The target was a bacterial HicA family toxin from a type II toxin-antitoxin system.

Target sequence: MPLAFRDLKEEVEAEGYSLEMTSKGHYWVITPSGGKLITFAVNHKQNSRGEVFDSYVSKVRKAIREDQRKEELV

Starting nanobody, numbered sequentially along the chain: QVQLVESGGGSVQAGGSLRLSCAASGRTSDLKAMAWFRQAPGKERENVAVIDFRFGDTYYAESVKGRFTISRDNAKNTVYLQMNSLKPEDTAVYYCAAAKGITLVLPDADEYDYWGQGTQVTVSS

The two are predicted to dock like this:
Amino acid sequence: MPLAFRDLKEEVEAEGYSLEMTSKGHYWVITPSGGKLITFAVNHKQNSRGEVFDSYVSKVRKAIREDQRKEELV
Amino acid sequence: QVQLVESGGGSVQAGGSLRLSCAASGRTSDLKAMAWFRQAPGKERENVAVIDFRFGDTYYAESVKGRFTISRDNAKNTVYLQMNSLKPEDTAVYYCAAAKGITLVLPDADEYDYWGQGTQVTVSS
């Protein structure tokens, strides 16, 4: 089930990460330290405000969890 | 830091095949994706294929789907581009690129951190 872009953005930002848009409307998830973590695409189909397909959502969430776990092990 | 060296370019007749290699050296543990771009005379550089190291996903430009395959050999820090059913339109300088972030789409060239110097591929009719 795709997720609204706004909801994913809020989820990512709530964890202390940020988004940077690329020239083609894709996004980088940026770590709190400023590093590039993972890309994802936004689908603007049929006047929607943008959706993110499930495959991207799951990979973004996994990348964030792994990044947070790395910080905990320090 | 990271150096990328392409090889395997050359001339081939239409319908033929070539295999490009890109060997990475230096701090290769920081790399999360590698890609192939190409640039034909008078055209802008275009992303042809990407392989993501974290999830193993591959992405291709529509113009090459079904004909080109990107793959990786972790033991040698090398990625390959197998190019089958080549057309004169595939004639270009092919560049290897690498990124520190997990790259799940075909992003533009400005999203890549490291570049090779390129290898010429010429396809004659």

All structures and outcomes here came from computational prediction, and none was measured in an assay.

## Step 1: CDR2 and CDR3

With R54F/T103V, the modelled interface improved greatly over the starting design, and this variant became the incumbent. The starting nanobody could not be placed reliably on the toxin, so there were no old contacts to compare. In the new model, Phe54 in CDR2 rested against Ala63 and Glu66 on a target helix, while Val103 in CDR3 grazed the target's Trp28 and Thr39. Both swaps replaced polar side chains with nonpolar ones, which may have helped the loops settle, but their contributions could not be separated.

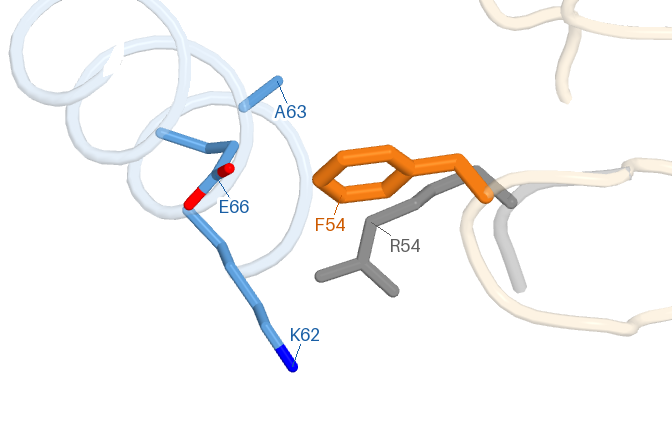
R54F near the target's Lys62, Ala63 and Glu66, with the old side chain in gray, the new one in orange and target residues in blue. Here and below, any dashes link polar atoms that lie close in one sampled model; the text follows the consensus of the predictions, so the two can differ.

## Step 2: CDR1 and CDR2

K32S/F54L scored far below the incumbent and was discarded. The binder's Lys32 had sat near the target's Lys70, so serine might have been expected to relieve a repulsion between positive charges. Yet the model no longer settled on a reliable pose. Leucine may have been a poor substitute for the broad ring of Phe54 against Ala63 and Glu66, although either swap could have been responsible.

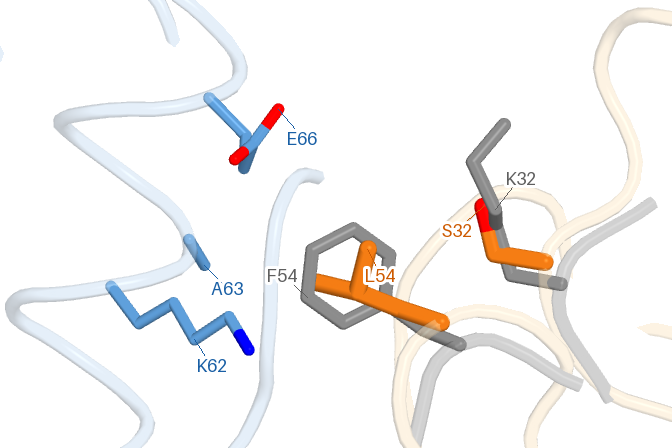
F54L and K32S, shown with the target's Lys62, Ala63 and Glu66.

## Step 3: Position 107

The predicted effect of P107L was large and positive, and the swap was carried forward. Pro107 in CDR3 had only brushed the target's His26, whereas leucine lay against Thr22, Trp28 and Thr39 on the target's strands.

Neighboring binder residues also rearranged. Glu111 gave up a hydrogen bond to the target's Thr22 and its packing on Trp28, gaining a hydrogen bond to Trp28 and a salt bridge with Lys36. Asp110 lost its hydrogen bond to the target's Ser23. Because proline restricts the backbone, the benefit may have come from freeing the loop as much as from adding leucine.

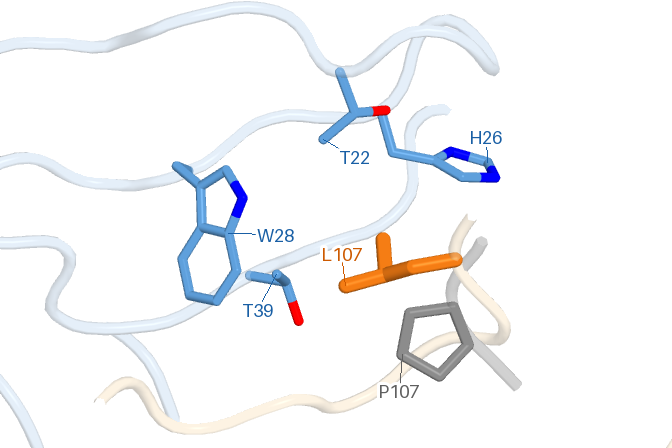
P107L beside the target's Thr22, His26, Trp28 and Thr39.

## Step 4: CDR1 and CDR3

A33S/V105F made the modelled interaction stronger, and both swaps joined the incumbent. Position 33 in CDR1 had no persistent target contact before or after. In CDR3, Val105 had touched the target's His26, Ala41 and Tyr56, and phenylalanine kept these partners while reaching Thr39 and Phe40.

A larger ring filling this partly aromatic site was the likelier explanation, though it was not tested alone. The gain came despite the binder's Leu104 losing a backbone hydrogen bond to Tyr56 and Leu107 easing away from Thr39.

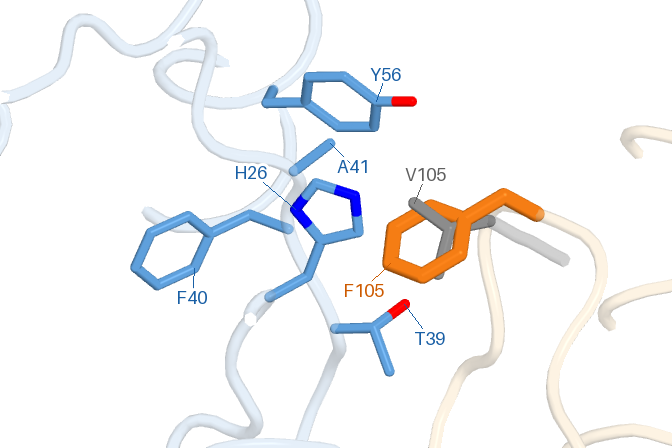
V105F among the target's His26, Thr39, Phe40, Ala41 and Tyr56.

## Step 5: Positions 101 and 107

Under G101I/L107K, the modelled interface deteriorated sharply, so the incumbent stayed. Gly101 in CDR3 had skimmed the target's Trp28, Lys36 and Leu37, while isoleucine pressed against these and also Ile38 and Thr39. Lys107 replaced leucine's light contacts with hydrogen bonds to the target's Thr22 and His26.

Elsewhere, the binder's Val103 left Trp28 and Asp108 lost its hydrogen bond to Ser23. Extra contacts at the swapped positions thus did not ensure a better design. Bulk at 101 or charge at 107 may have displaced the loop.

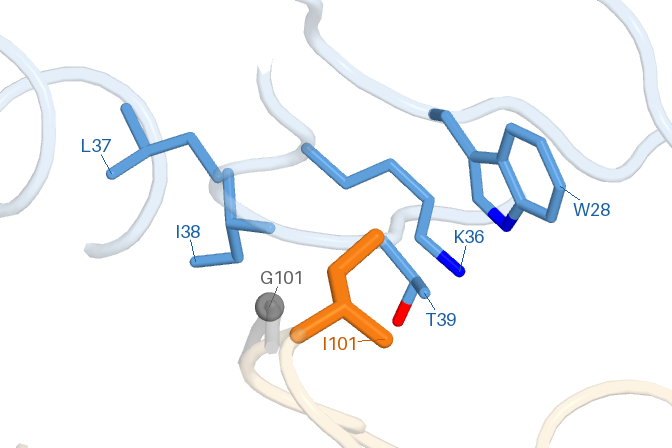
G101I against the target's Trp28, Lys36, Leu37, Ile38 and Thr39.

## Step 6: Position 111

E111S had a negative predicted effect and was not kept. In the incumbent, Glu111 in CDR3 lay against the target's Thr22 and formed hydrogen bonds with Trp28 and the backbone of Ser23. Serine merely touched Trp28. It was probably too short to reach the partners that glutamate's carboxylate had bridged.

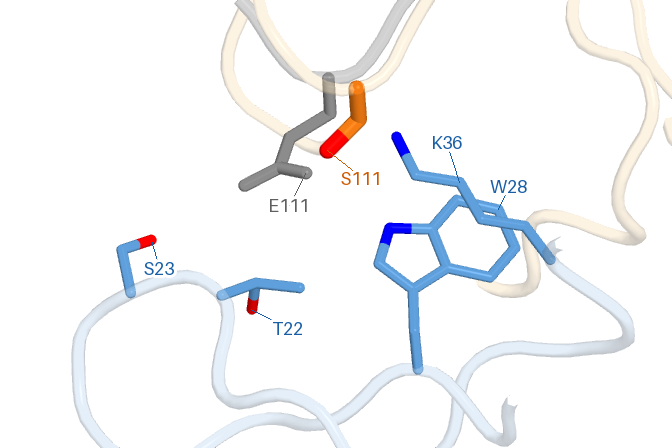
E111S with the target's Thr22, Ser23, Trp28 and Lys36.

## Step 7: Position 108

D108P scored level with the incumbent, which remained in place. Asp108 in CDR3 had made a hydrogen bond to the target's Ser23 and a salt bridge with Lys24. Proline kept only the packing against Lys24, while the binder's Phe54 gained contact with Lys62. These polar links to a target loop therefore appeared dispensable, perhaps because water could replace them.

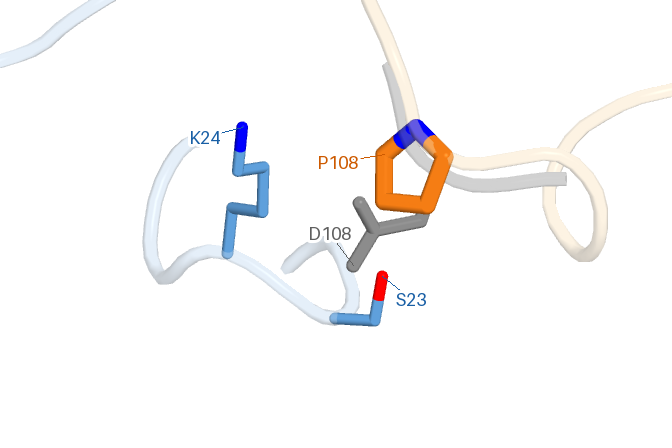
D108P next to the target's Ser23 and Lys24.

## Step 8: Position 55

F55W left the modelled interaction about as strong as before and was not adopted. Tryptophan in CDR2 covered the same target residues as phenylalanine, namely Ile38, Lys59 and Lys62, and the neighboring Phe54 picked up Lys62. The site accommodated the larger ring but apparently offered it little extra.

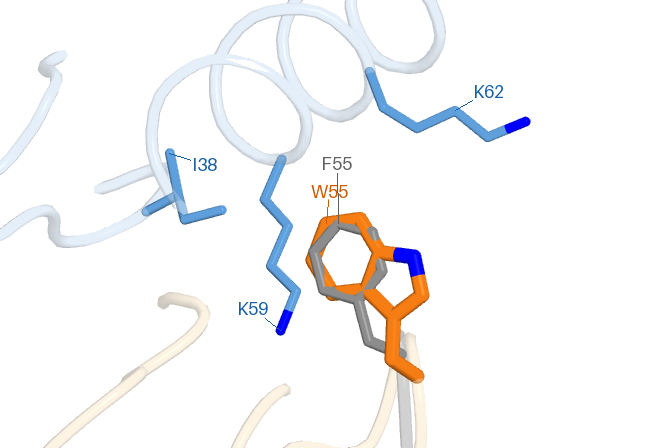
F55W against the target's Ile38, Lys59 and Lys62.

## Step 9: CDR2 and CDR3

The modelled interaction got weaker with D57E/L104E, and the pair was dropped. In CDR2, Glu57 preserved aspartate's salt bridge with the target's Lys59 and added packing against it. In CDR3, Glu104 retained leucine's contacts with Ile38, Tyr56 and Lys59 and the backbone hydrogen bond to Thr39, while forming its own salt bridge with Lys59.

The binder's Tyr59 also gained a hydrogen bond to that lysine, but Phe55 lost Ile38. One possibility was that stripping water from a carboxylate beside Ile38 and Tyr56 cost more than the salt bridge repaid, though neither swap was isolated.

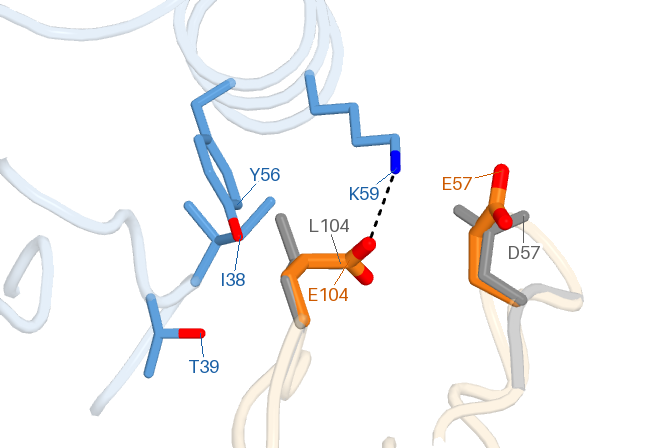
L104E and D57E around the target's Ile38, Thr39, Tyr56 and Lys59.

## Step 10: CDR2 and CDR3

F55Q/I102L had a strongly negative predicted effect, leaving the incumbent unchanged. Gln55 lost phenylalanine's contact with the target's Ile38 and only grazed Lys59 and Lys62, while the binder's Phe54 traded Glu66 for Lys62.

In CDR3, Leu102 matched isoleucine, packing on Ile38 and pairing its backbone with the target strand at Leu37 and Thr39. Isoleucine branches closer to the backbone and tends to favor strand geometry, which may have mattered, but the contacts did not explain so large a drop.

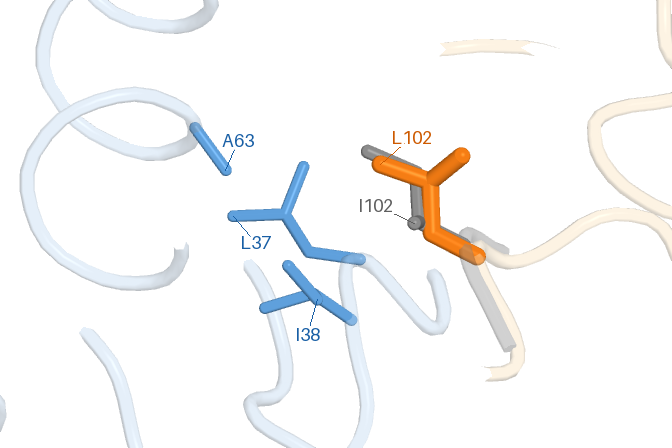
I102L with the target's Leu37, Ile38 and Ala63.

## Step 11: Position 105

F105Y scored below the incumbent and was set aside. Tyrosine kept phenylalanine's contacts with the target's His26, Thr39, Phe40, Ala41 and Tyr56, and added a hydrogen bond to the backbone of Phe40. The contacts alone gave no reason for the loss. Plausibly, the hydroxyl crowded the site or shed water at a cost that the new bond did not cover.

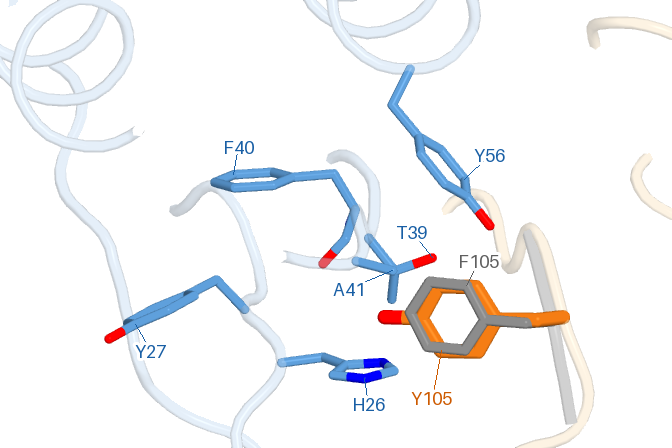
F105Y among the target's His26, Tyr27, Thr39, Phe40, Ala41 and Tyr56.

## Step 12: Positions 105 and 108

With F105Y/D108S, the modelled interface deteriorated, and the incumbent held. Tyr105 again kept the ring's contacts and bonded to the backbone of the target's Phe40, while Ser108 lost aspartate's hold on Ser23 and Lys24. Since tyrosine alone had been unfavorable and proline at 108 neutral, the tyrosine was the likelier cause.

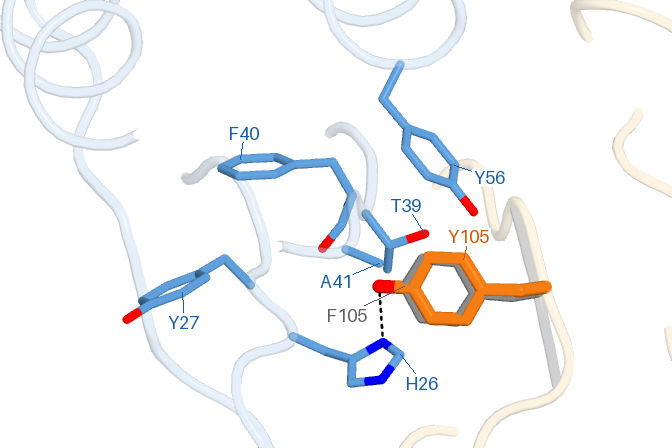
F105Y shown with the target's His26, Tyr27, Thr39, Phe40, Ala41 and Tyr56.

## Step 13: Positions 104 and 105

L104P/F105R made the modelled interaction much weaker and was rejected. Pro104 still touched the target's Ile38 and Tyr56, but lost Lys59 and the backbone hydrogen bond to Thr39, consistent with proline lacking an amide hydrogen. Arg105 formed a hydrogen bond with His26 and kept Tyr56, yet abandoned Thr39, Phe40 and Ala41.

The binder's Ile102 also lost a hydrogen bond to Thr39, and Phe55 left Ile38. New polar links from the binder's Tyr59 to Lys59 and Asp113 to Lys36 apparently could not offset the disruption along the target strand.

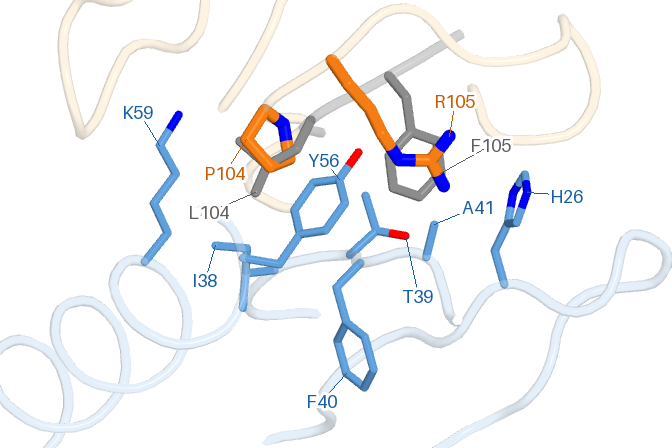
F105R and L104P with the target's His26, Ile38, Thr39, Phe40, Ala41, Tyr56 and Lys59.

## Step 14: CDR2 and CDR3

For Y59T/G101S, the predicted effect was negative, and neither swap was retained. Threonine at binder position 59 gave up tyrosine's faint contact with the target's Lys59. Ser101 sat more firmly than glycine against Trp28, Lys36 and Leu37, but the binder's Ile102 lost a hydrogen bond to Thr39 and Glu111 left Thr22. Even a small side chain at 101 may have shifted CDR3, although Y59T could also have contributed.

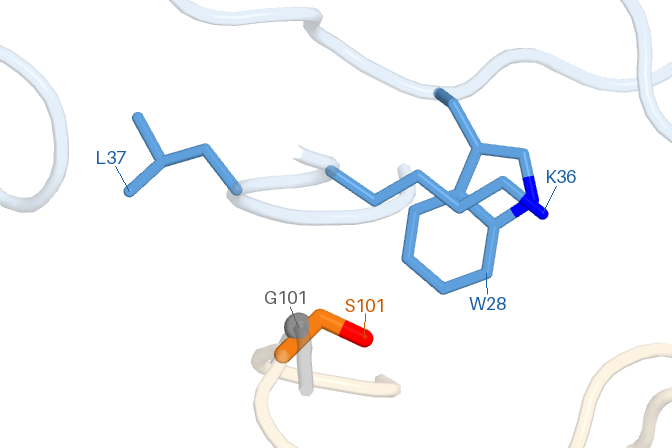
G101S beside the target's Trp28, Lys36 and Leu37.

## Step 15: Positions 107 and 108

L107T/D108T produced no clear change in the modelled interface, so the incumbent stood. Neither threonine made lasting contact with the target. Gone were leucine's light touches on Thr22, Trp28 and Thr39, aspartate's links to Ser23 and Lys24, and the hydrogen bond from the binder's Glu111 to Ser23. This tolerance suggested that the earlier gain from P107L owed more to removing proline than to leucine's packing.

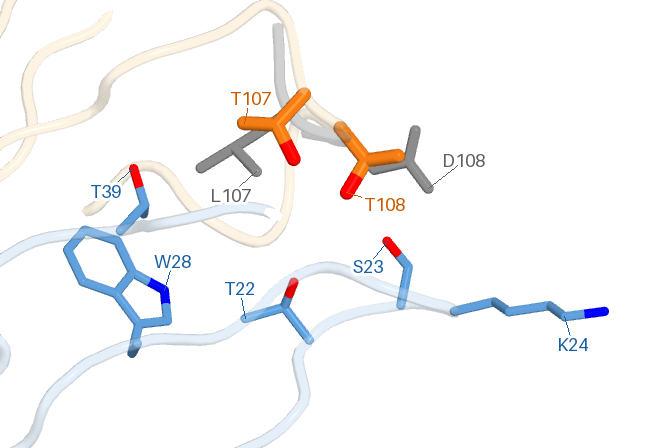
D108T and L107T near the target's Thr22, Ser23, Lys24, Trp28 and Thr39.

## Step 16: Positions 101 and 111

G101V/E111L scored far below the incumbent and was discarded. Val101 pressed on the target's Trp28, Lys36, Leu37 and Ile38, where glycine had made little contact. Leu111 touched Trp28 but could not make glutamate's hydrogen bonds. The binder's Val103 also left Trp28, and Asp108 lost its hydrogen bond to Ser23 and its packing on Lys24. Losing Glu111 had already been unfavorable on its own, and bulk at 101 may have compounded it.

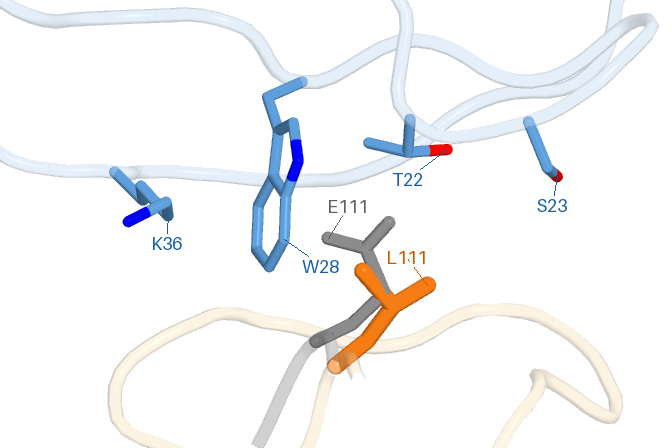
E111L with the target's Thr22, Ser23, Trp28 and Lys36.

## Step 17: Position 55

On its own, F55Q had an essentially neutral predicted effect and was not carried forward. Glutamine kept contact with the target's Lys59 but lost Ile38 and Lys62. The binder's Phe54 left Glu66 and covered Ile38, Lys59 and Lys62, perhaps compensating, while Asp108 and Glu111 loosened their contacts with Lys24 and Ser23. The large loss in step 10 therefore pointed to I102L, either alone or in combination with F55Q.

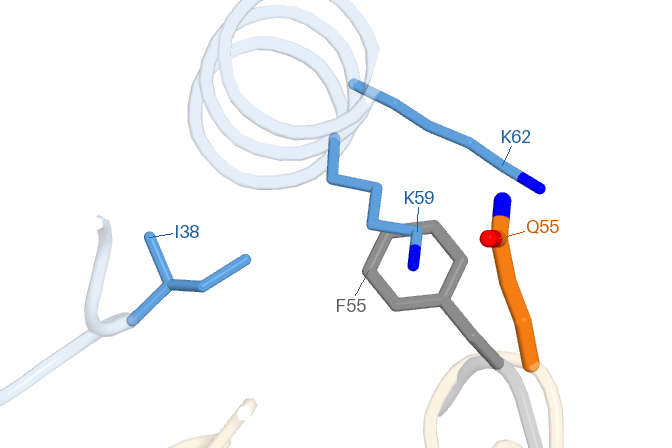
F55Q beside the target's Ile38, Lys59 and Lys62.

## What the predictions favored

The best design was the incumbent from step 4, carrying A33S/R54F/T103V/V105F/P107L. It scored far above the start and had a confidently predicted interface.

Final sequence: QVQLVESGGGSVQAGGSLRLSCAASGRTSDLKSMAWFRQAPGKERENVAVIDFFFGDTYYAESVKGRFTISRDNAKNTVYLQMNSLKPEDTAVYYCAAAKGIVLFLLDADEYDYWGQGTQVTVSS

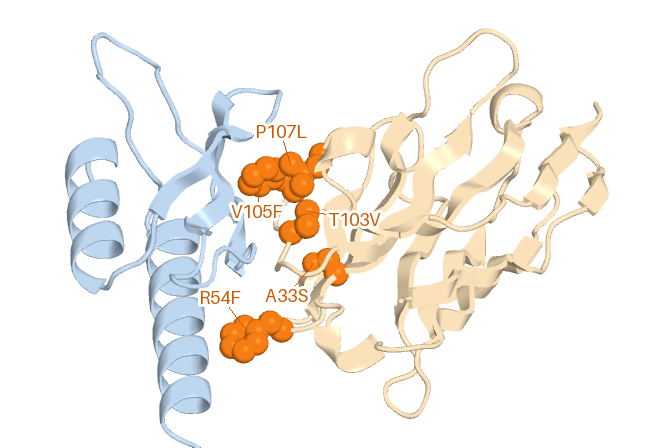
The final complex, with the target in pale blue, the binder in pale orange and side chains that differ from the start as orange spheres.

The predictions favored a CDR3 lying along the target strand from Leu37 to Phe40. Ile102 and Leu104 supplied backbone hydrogen bonds and nonpolar packing around Ile38, with Val103 against Trp28. Position 105 was best served by phenylalanine between the target's His26, Phe40 and Tyr56, and position 111 by glutamate reaching Trp28.

On the target helix, the favored CDR2 had phenylalanine at 54 against Glu66 and aspartate at 57 paired with Lys59, although neither contribution was isolated. Binder positions 55 and 108 tolerated varied side chains, and 107 accepted leucine or, alongside D108T, threonine.

The clearest things to avoid in these models were tyrosine at 105, serine at 111 and proline at 107. Paired swaps also argued, less directly, against any side chain at 101, leucine at 102, charge or proline at 104 and arginine at 105. Extra hydrogen bonds and salt bridges did not by themselves improve the predicted binding, so preserving the fit of CDR3 along the target strand appeared to matter more.